# Shaping a minibinder against sigma-24

Our starting design was a helical minibinder of 63 residues, modelled with its second and third helices against RNA polymerase subunit sigma-24 from Actinomycetes. All the structures and binding effects here were computed, not measured.

The target, possibly one domain of the protein: MQDEQDDDGPLWTRARSNDGTAFAELFDRHRPRVYRRALSLLGDVHDAEDVTAAAFYELWRKRRTVPLVAGSVLPWLLVTAVNLGRNSRRAAARYRKLLDRLPREEEHVDPVDPADAEVRQRLEESLRGLSPTDAALLVLTTLEDLPVWQAAAAVGLQPPAARVRLHRVRKRLRADLHDLDPTLRSAPGGTA

The starting binder: SVEEIREMFREMIEEKKGRMTEEEKQELIQEIYDTIDELVEKGILTKLEAIFLIASIQSIINN

Co-folded model of the target and the binder:
Amino acid sequence: MQDEQDDDGPLWTRARSNDGTAFAELFDRHRPRVYRRALSLLGDVHDAEDVTAAAFYELWRKRRTVPLVAGSVLPWLLVTAVNLGRNSRRAAARYRKLLDRLPREEEHVDPVDPADAEVRQRLEESLRGLSPTDAALLVLTTLEDLPVWQAAAAVGLQPPAARVRLHRVRKRLRADLHDLDPTLRSAPGGTA
Amino acid sequence: SVEEIREMFREMIEEKKGRMTEEEKQELIQEIYDTIDELVEKGILTKLEAIFLIASIQSIINN
Repeated sequence: MQDEQDDDGPLWTRARSNDGTAFAELFDRHRPRVYRRALSLLGDVHDAEDVTAAAFYELWRKRRTVPLVAGSVLPWLLVTAVNLGRNSRRAAARYRKLLDRLPREEEHVDPVDPADAEVRQRLEESLRGLSPTDAALLVLTTLEDLPVWQAAAAVGLQPPAARVRLHRVRKRLRADLHDLDPTLRSAPGGTA
Repeated sequence: SVEEIREMFREMIEEKKGRMTEEEKQELIQEIYDTIDELVEKGILTKLEAIFLIASIQSIINN
């Protein structure tokens, strides 16, 4: 065990009972990591700040119902931040980066480089079409390196169900983005 | 401004602080939190400002 700051239990008990000081301590504890994740998804400092604040504010509003996952509110915060940020026009480029990290059936799939409005719009629609649960599972397992059981708990699924959903999401996104791959469609200078 | 809203809450708390039971304190805290939620919903407060106010109110009440 590397970090005692991962145990939110005592603070969370107080925060759920309307203790704003305990909530502020949770905010200080987890803000840097939630912010870093939001920034990586959105690429804009102000959008990342807004998403981070919104995730914590939602945690506060829902304090009576949010469960700890492995003793922490962080997985829930990350799920919420992912869902708040995924409708941004910047999310399409970030989700392409996520696809590069997925376990692959075929390793030759390259990142999509949208060169025109039609390709970019279809990419954004594909990524925006992920359910909140699917988007969160993808980010938690791929970018946060959480084990599937933790990601599953954070979204309210049993681990086998989370594994099935994650497999389906990865397969569908690769198929959707393969159709949009500019190297396959018309990239000048050829496809490799 | 957030500072004006914080001072409003401070004055409301100080007016009652010396005579509140624990139950009355919790009711005041909840009323203040509900007001903060309303101000966020109306766009008067940002969500970050609300988080900082929530932290401030508990400290003021406990002193």

From the binder's helix 2, Q30 and Y33 reached a target loop around N18, while D37 and V40 met the target's Y57. Along helix 3, K47, L48, A50, I51 and I54 covered a largely hydrophobic target surface that included F23, Y57 and W60, and Q58 lay beside the loop.

## 1. I51A

We begin with I51A in helix 3. The binder's isoleucine nestled among the target's F23, F27, A53, F56 and Y57.

As a variant of the starting design, I51A was predicted to be a far weaker binder. No reliable placement on the target emerged. Alanine's single methyl group probably left this aromatic patch underfilled.

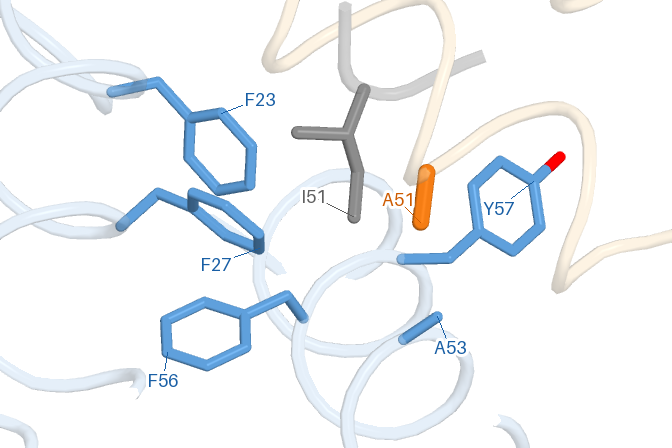
I51A is shown with the old side chain in gray, the new one in orange, and target residues F23, F27, A53, F56 and Y57 in blue. The close-ups each come from a single predicted structure, whose polar contacts are dashed; some don't hold up in repeat predictions, and the text doesn't count them.

## 2. Y33Q

Y33Q changed a helix 2 tyrosine that hydrogen-bonded to the target backbone at N18 and G20 and leaned against N18 and W60.

According to the prediction, this made the binder far worse at holding the target, and its position became uncertain. Glutamine can form hydrogen bonds, but presumably could not replace the ring's nonpolar surface against W60.

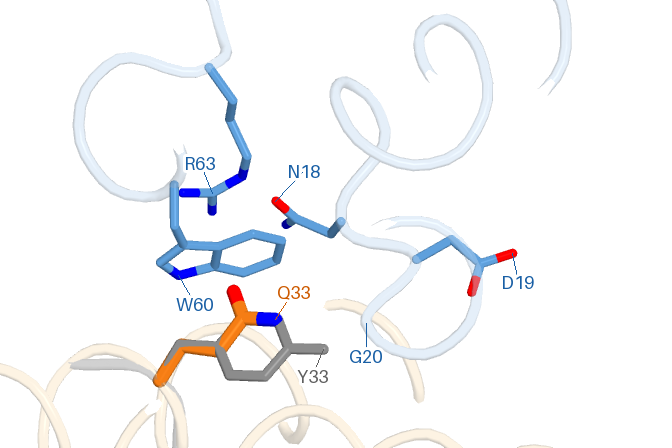
Y33Q is overlaid on the earlier pose, near target residues N18, G20 and W60.

## 3. Y33H

Y33H put a smaller ring in place of that same tyrosine, between the target's loop and W60.

For binding, the mutation was predicted to be severely detrimental, leaving no trustworthy complex to inspect. Histidine may have been too short to reach the backbone and too polar to suit W60.

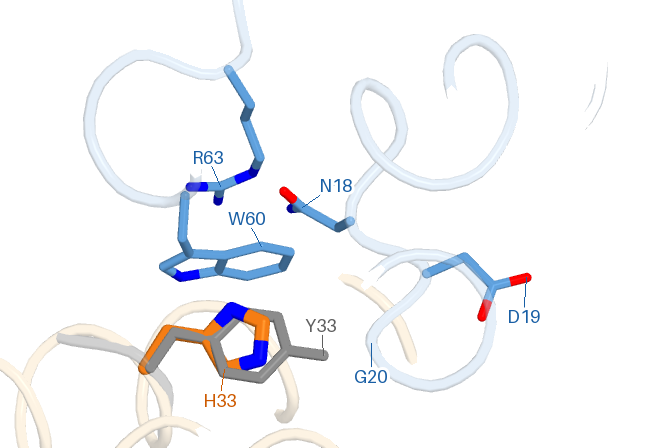
Y33H is laid onto the earlier pose beside target residues N18, G20 and W60.

## 4. Y33E

Y33E swapped the tyrosine, with its backbone hydrogen bonds and W60 contact, for an acid.

Computed binding was greatly weakened relative to the running best, still the starting design. The docking was unresolved, but a carboxylate would likely sit poorly against tryptophan and near the target's acidic D19.

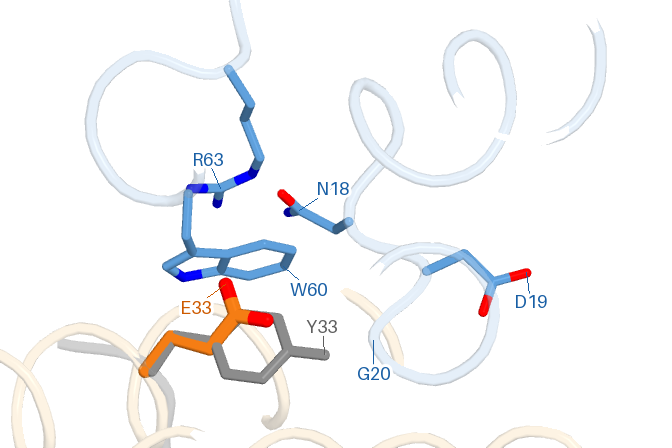
Y33E is superimposed on the earlier pose with target residues N18, D19, G20 and W60.

## 5. I36N

What about the fringe of the interface? I36N replaced a helix 2 isoleucine that only grazed the target's Y57.

This candidate was a much weaker binder in the prediction, with no dependable bound arrangement. Such a faint contact hardly explained that. Perhaps the isoleucine supported the binder's own core.

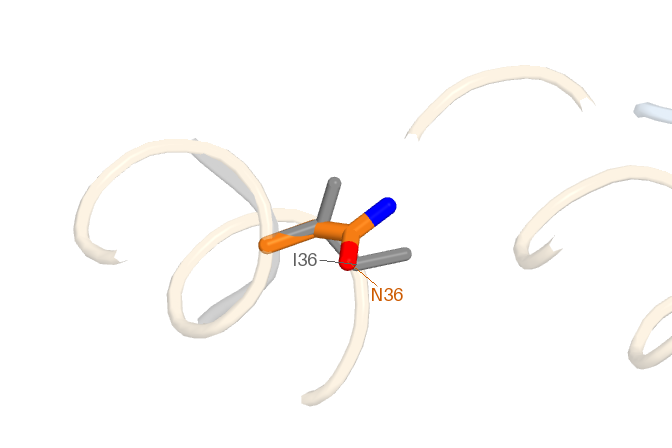
I36N is placed on the earlier pose, with no target residue close enough to draw.

## 6. Q58L

Q58L introduced a hydrophobic side chain late in helix 3, where glutamine rested against the target's D19 and T21.

The prediction had this binder holding the target far less well, and could not place it with confidence. Leucine probably made a poor neighbour for these polar groups, having no side-chain hydrogen bonds to offer.

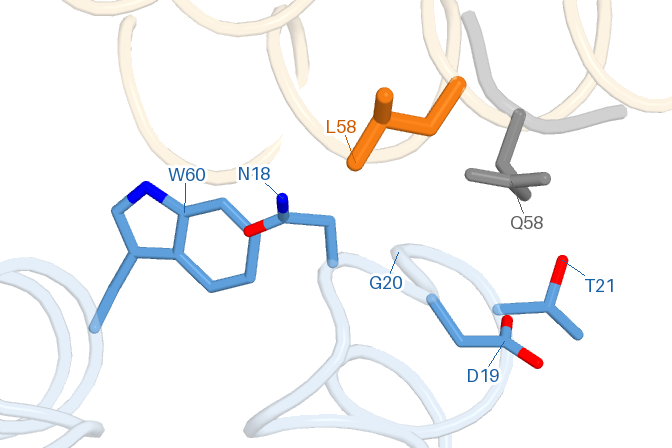
Q58L appears with target residues N18, D19, G20 and T21.

## 7. K47R

K47R exchanged one positive side chain for another early in helix 3, where lysine lay along the target's A54 and Y57.

For predicted binding, the exchange was probably detrimental. Arginine kept both neighbours and also touched A53, so the contacts did not explain a loss. Its long side chain and broad charged tip may have fitted awkwardly.

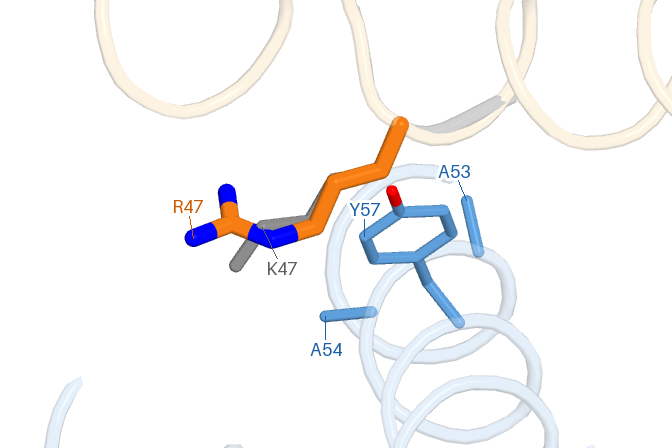
K47R is shown against target residues A53, A54 and Y57.

## 8. I54Q

I54Q placed an amide in helix 3, where isoleucine pressed against the target's W60.

Modelled binding fell far below that of the running best, and no clear binding mode remained. The likely cause was the loss of a hydrophobic partner for the tryptophan ring.

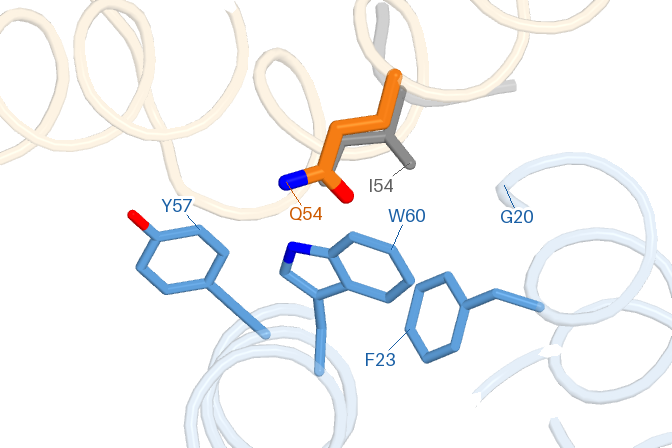
I54Q is overlaid on the earlier pose among target residues G20, F23, Y57 and W60.

## 9. A50W

A50W replaced a small helix 3 residue touching the target's Y57 with the largest side chain available.

As a variant of the running best, it was a weaker predicted binder. The tryptophan reached the target's F23, F56, Y57 and W60, and binder I54 gained contact with G20. However, binder L48 and I51 both lost the target's A53, and I51 also lost F56. The added bulk apparently displaced packing that already worked.

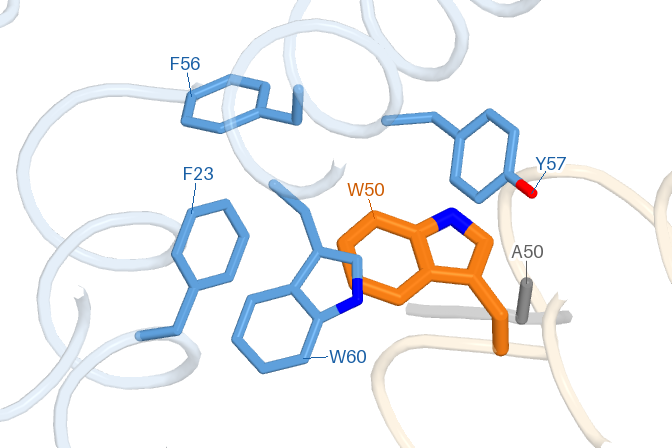
A50W is shown among target residues F23, F56, Y57 and W60.

## 10. Q58N

Q58N shortened the glutamine beside the target's D19 and T21 by one methylene group.

According to the prediction, this made the binder better at holding the target. Asparagine gave up T21, stayed against D19, and hydrogen-bonded to both D19 and the backbone of G20. The shorter reach seemed to position the amide where the target could use it. Q58N became the running best, and the following candidates carried it.

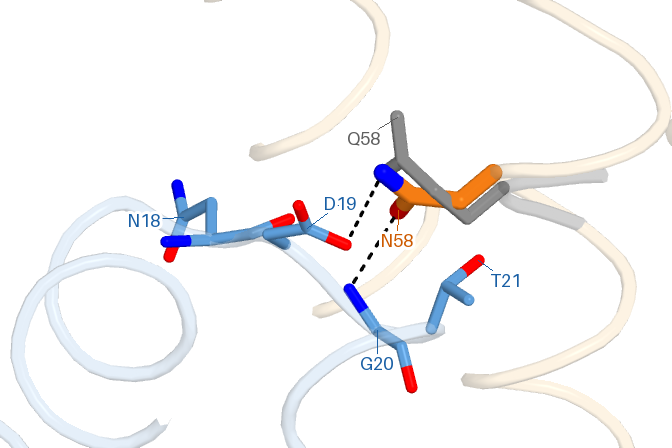
Q58N appears beside target residues N18, D19, G20 and T21.

## 11. K42A

K42A trimmed a helix 2 lysine that had no consistent contact with the target.

For binding, it was predicted to be strongly detrimental, and the binder's placement became unreliable. The interface contacts offered no explanation, though an effect on the binder's own fold or charge balance was possible.

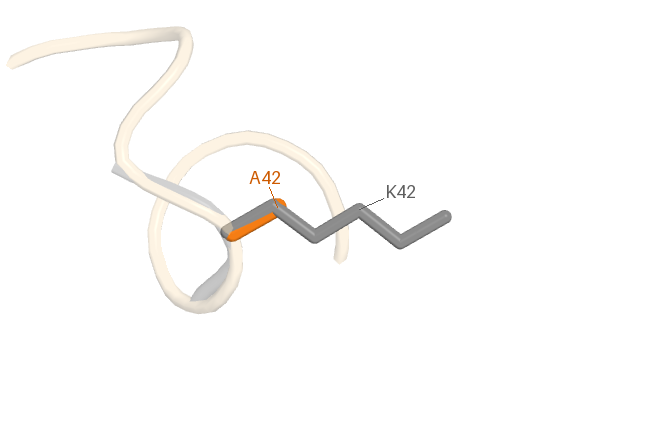
K42A is laid onto the earlier pose, with no target residue near enough to show.

## 12. Y33L

Y33L returned us to the binder tyrosine that touched the target's N18 and W60 and bonded to the backbone at N18 and G20.

Computed binding was weakened relative to the running best. Leucine still touched N18 and W60, but the hydrogen bonds were gone, suggesting that tyrosine contributed both packing and polar anchoring. Unlike the polar replacements, leucine retained a defined pose, although it alone had N58 alongside it.

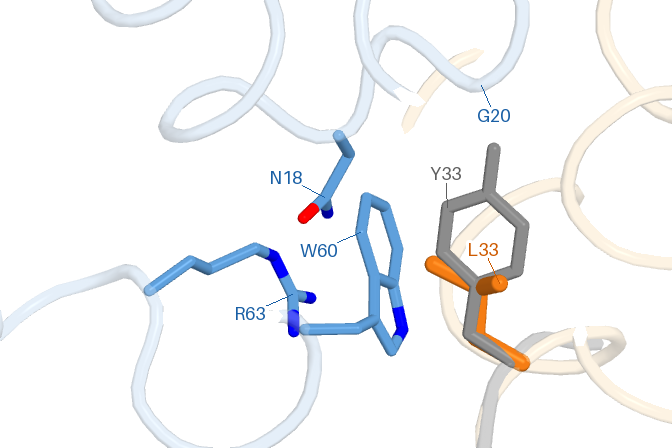
Y33L is shown with target residues N18, G20, W60 and R63.

## 13. I54D

I54D put a short, negative side chain where the binder's isoleucine met the target's W60.

This variant was expected to bind far more weakly than the running best, and it yielded no credible complex. Shielding aspartate from water against an aromatic ring was probably costly, and aspartate also tends to destabilize helices.

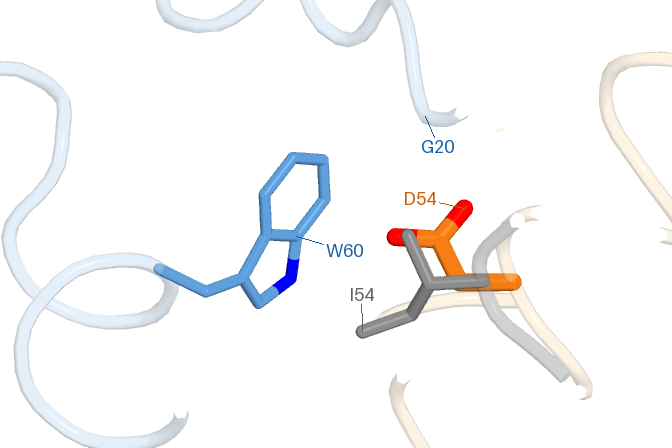
I54D is superimposed on the earlier pose near target residues G20 and W60.

## 14. I54R

I54R replaced the same isoleucine, next to the target's W60, with a long, positive side chain.

In the prediction, the binder became far worse at holding the target, and its orientation was left in doubt. Arginine can stack on tryptophan, but with an amide, an acid and a base all disfavored, this position appeared to need compact hydrophobic packing.

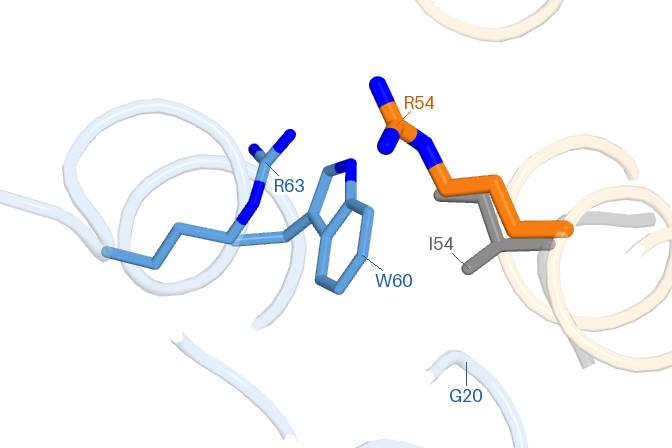
I54R is overlaid on the earlier pose with target residues G20, W60 and R63.

## 15. I51Y

I51Y introduced an aromatic ring where the binder's isoleucine sat among the target's F23, F27, A53, F56 and Y57.

For modelled binding, this was highly detrimental, with no convincing fit to the target. Tyrosine was probably too large, and its hydroxyl hard to bury. Together with I51A, it suggested a site sensitive to size in both directions.

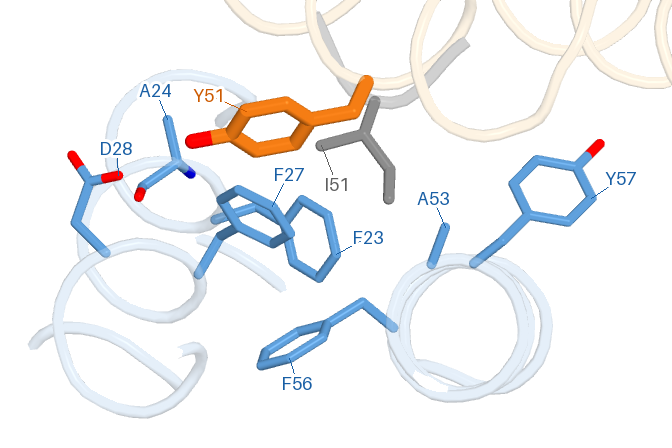
I51Y appears among target residues including F23, F27, A53, F56 and Y57.

## 16. K47H

K47H put a ring in place of the binder lysine, which in the running best touched the target's A53, A54 and Y57.

Predicted binding improved relative to the running best, and the mutation was kept. Histidine had the same neighbours, while binder I54 gained contact with Y57. A compact, mostly neutral ring may have suited this surface better than lysine or arginine, letting helix 3 settle more closely.

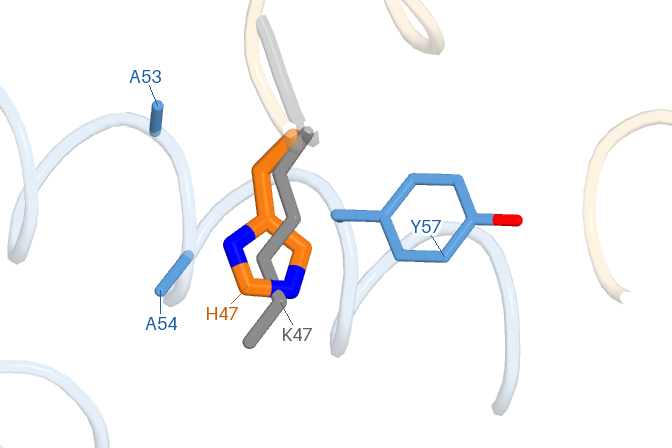
K47H is shown against target residues A53, A54 and Y57.

## What this target wants from a binder

The best design overall was Q58N/K47H: SVEEIREMFREMIEEKKGRMTEEEKQELIQEIYDTIDELVEKGILTHLEAIFLIASINSIINN

It was predicted to bind far better than the start, with a confidently modelled interface. In that complex, binder N58 retained its hydrogen bond to the target's D19, though not the one to G20, and binder D37 formed a salt bridge with the target's R61.

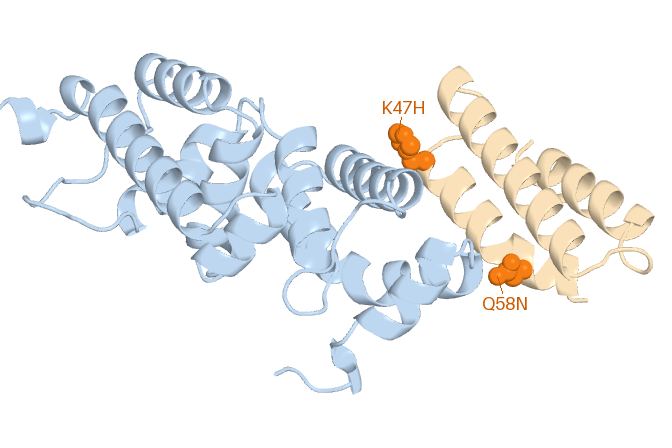
The whole final complex is shown with the target in pale blue, the binder in pale orange, and the Q58N/K47H side chains as orange spheres.

So what should we take away? The predictions favored a closely fitted hydrophobic centre on the binder: isoleucine at 51 in the target's aromatic patch, isoleucine at 54 against Y57 and W60, and a small residue at 50. At binder position 47, they preferred histidine to a long, charged side chain.

Around the target's loop, they favored well-placed hydrogen bonds, from tyrosine at binder position 33 and asparagine at 58. The binder's Q30, D37 and V40 also kept their target contacts, but were never varied.

The predictions argued against polar or charged replacements at 33 and 54, added bulk at 50 and 51, alanine at 51, and leucine at 58. They also favored keeping the binder's I36 and K42, which mattered despite having little or no contact with the target.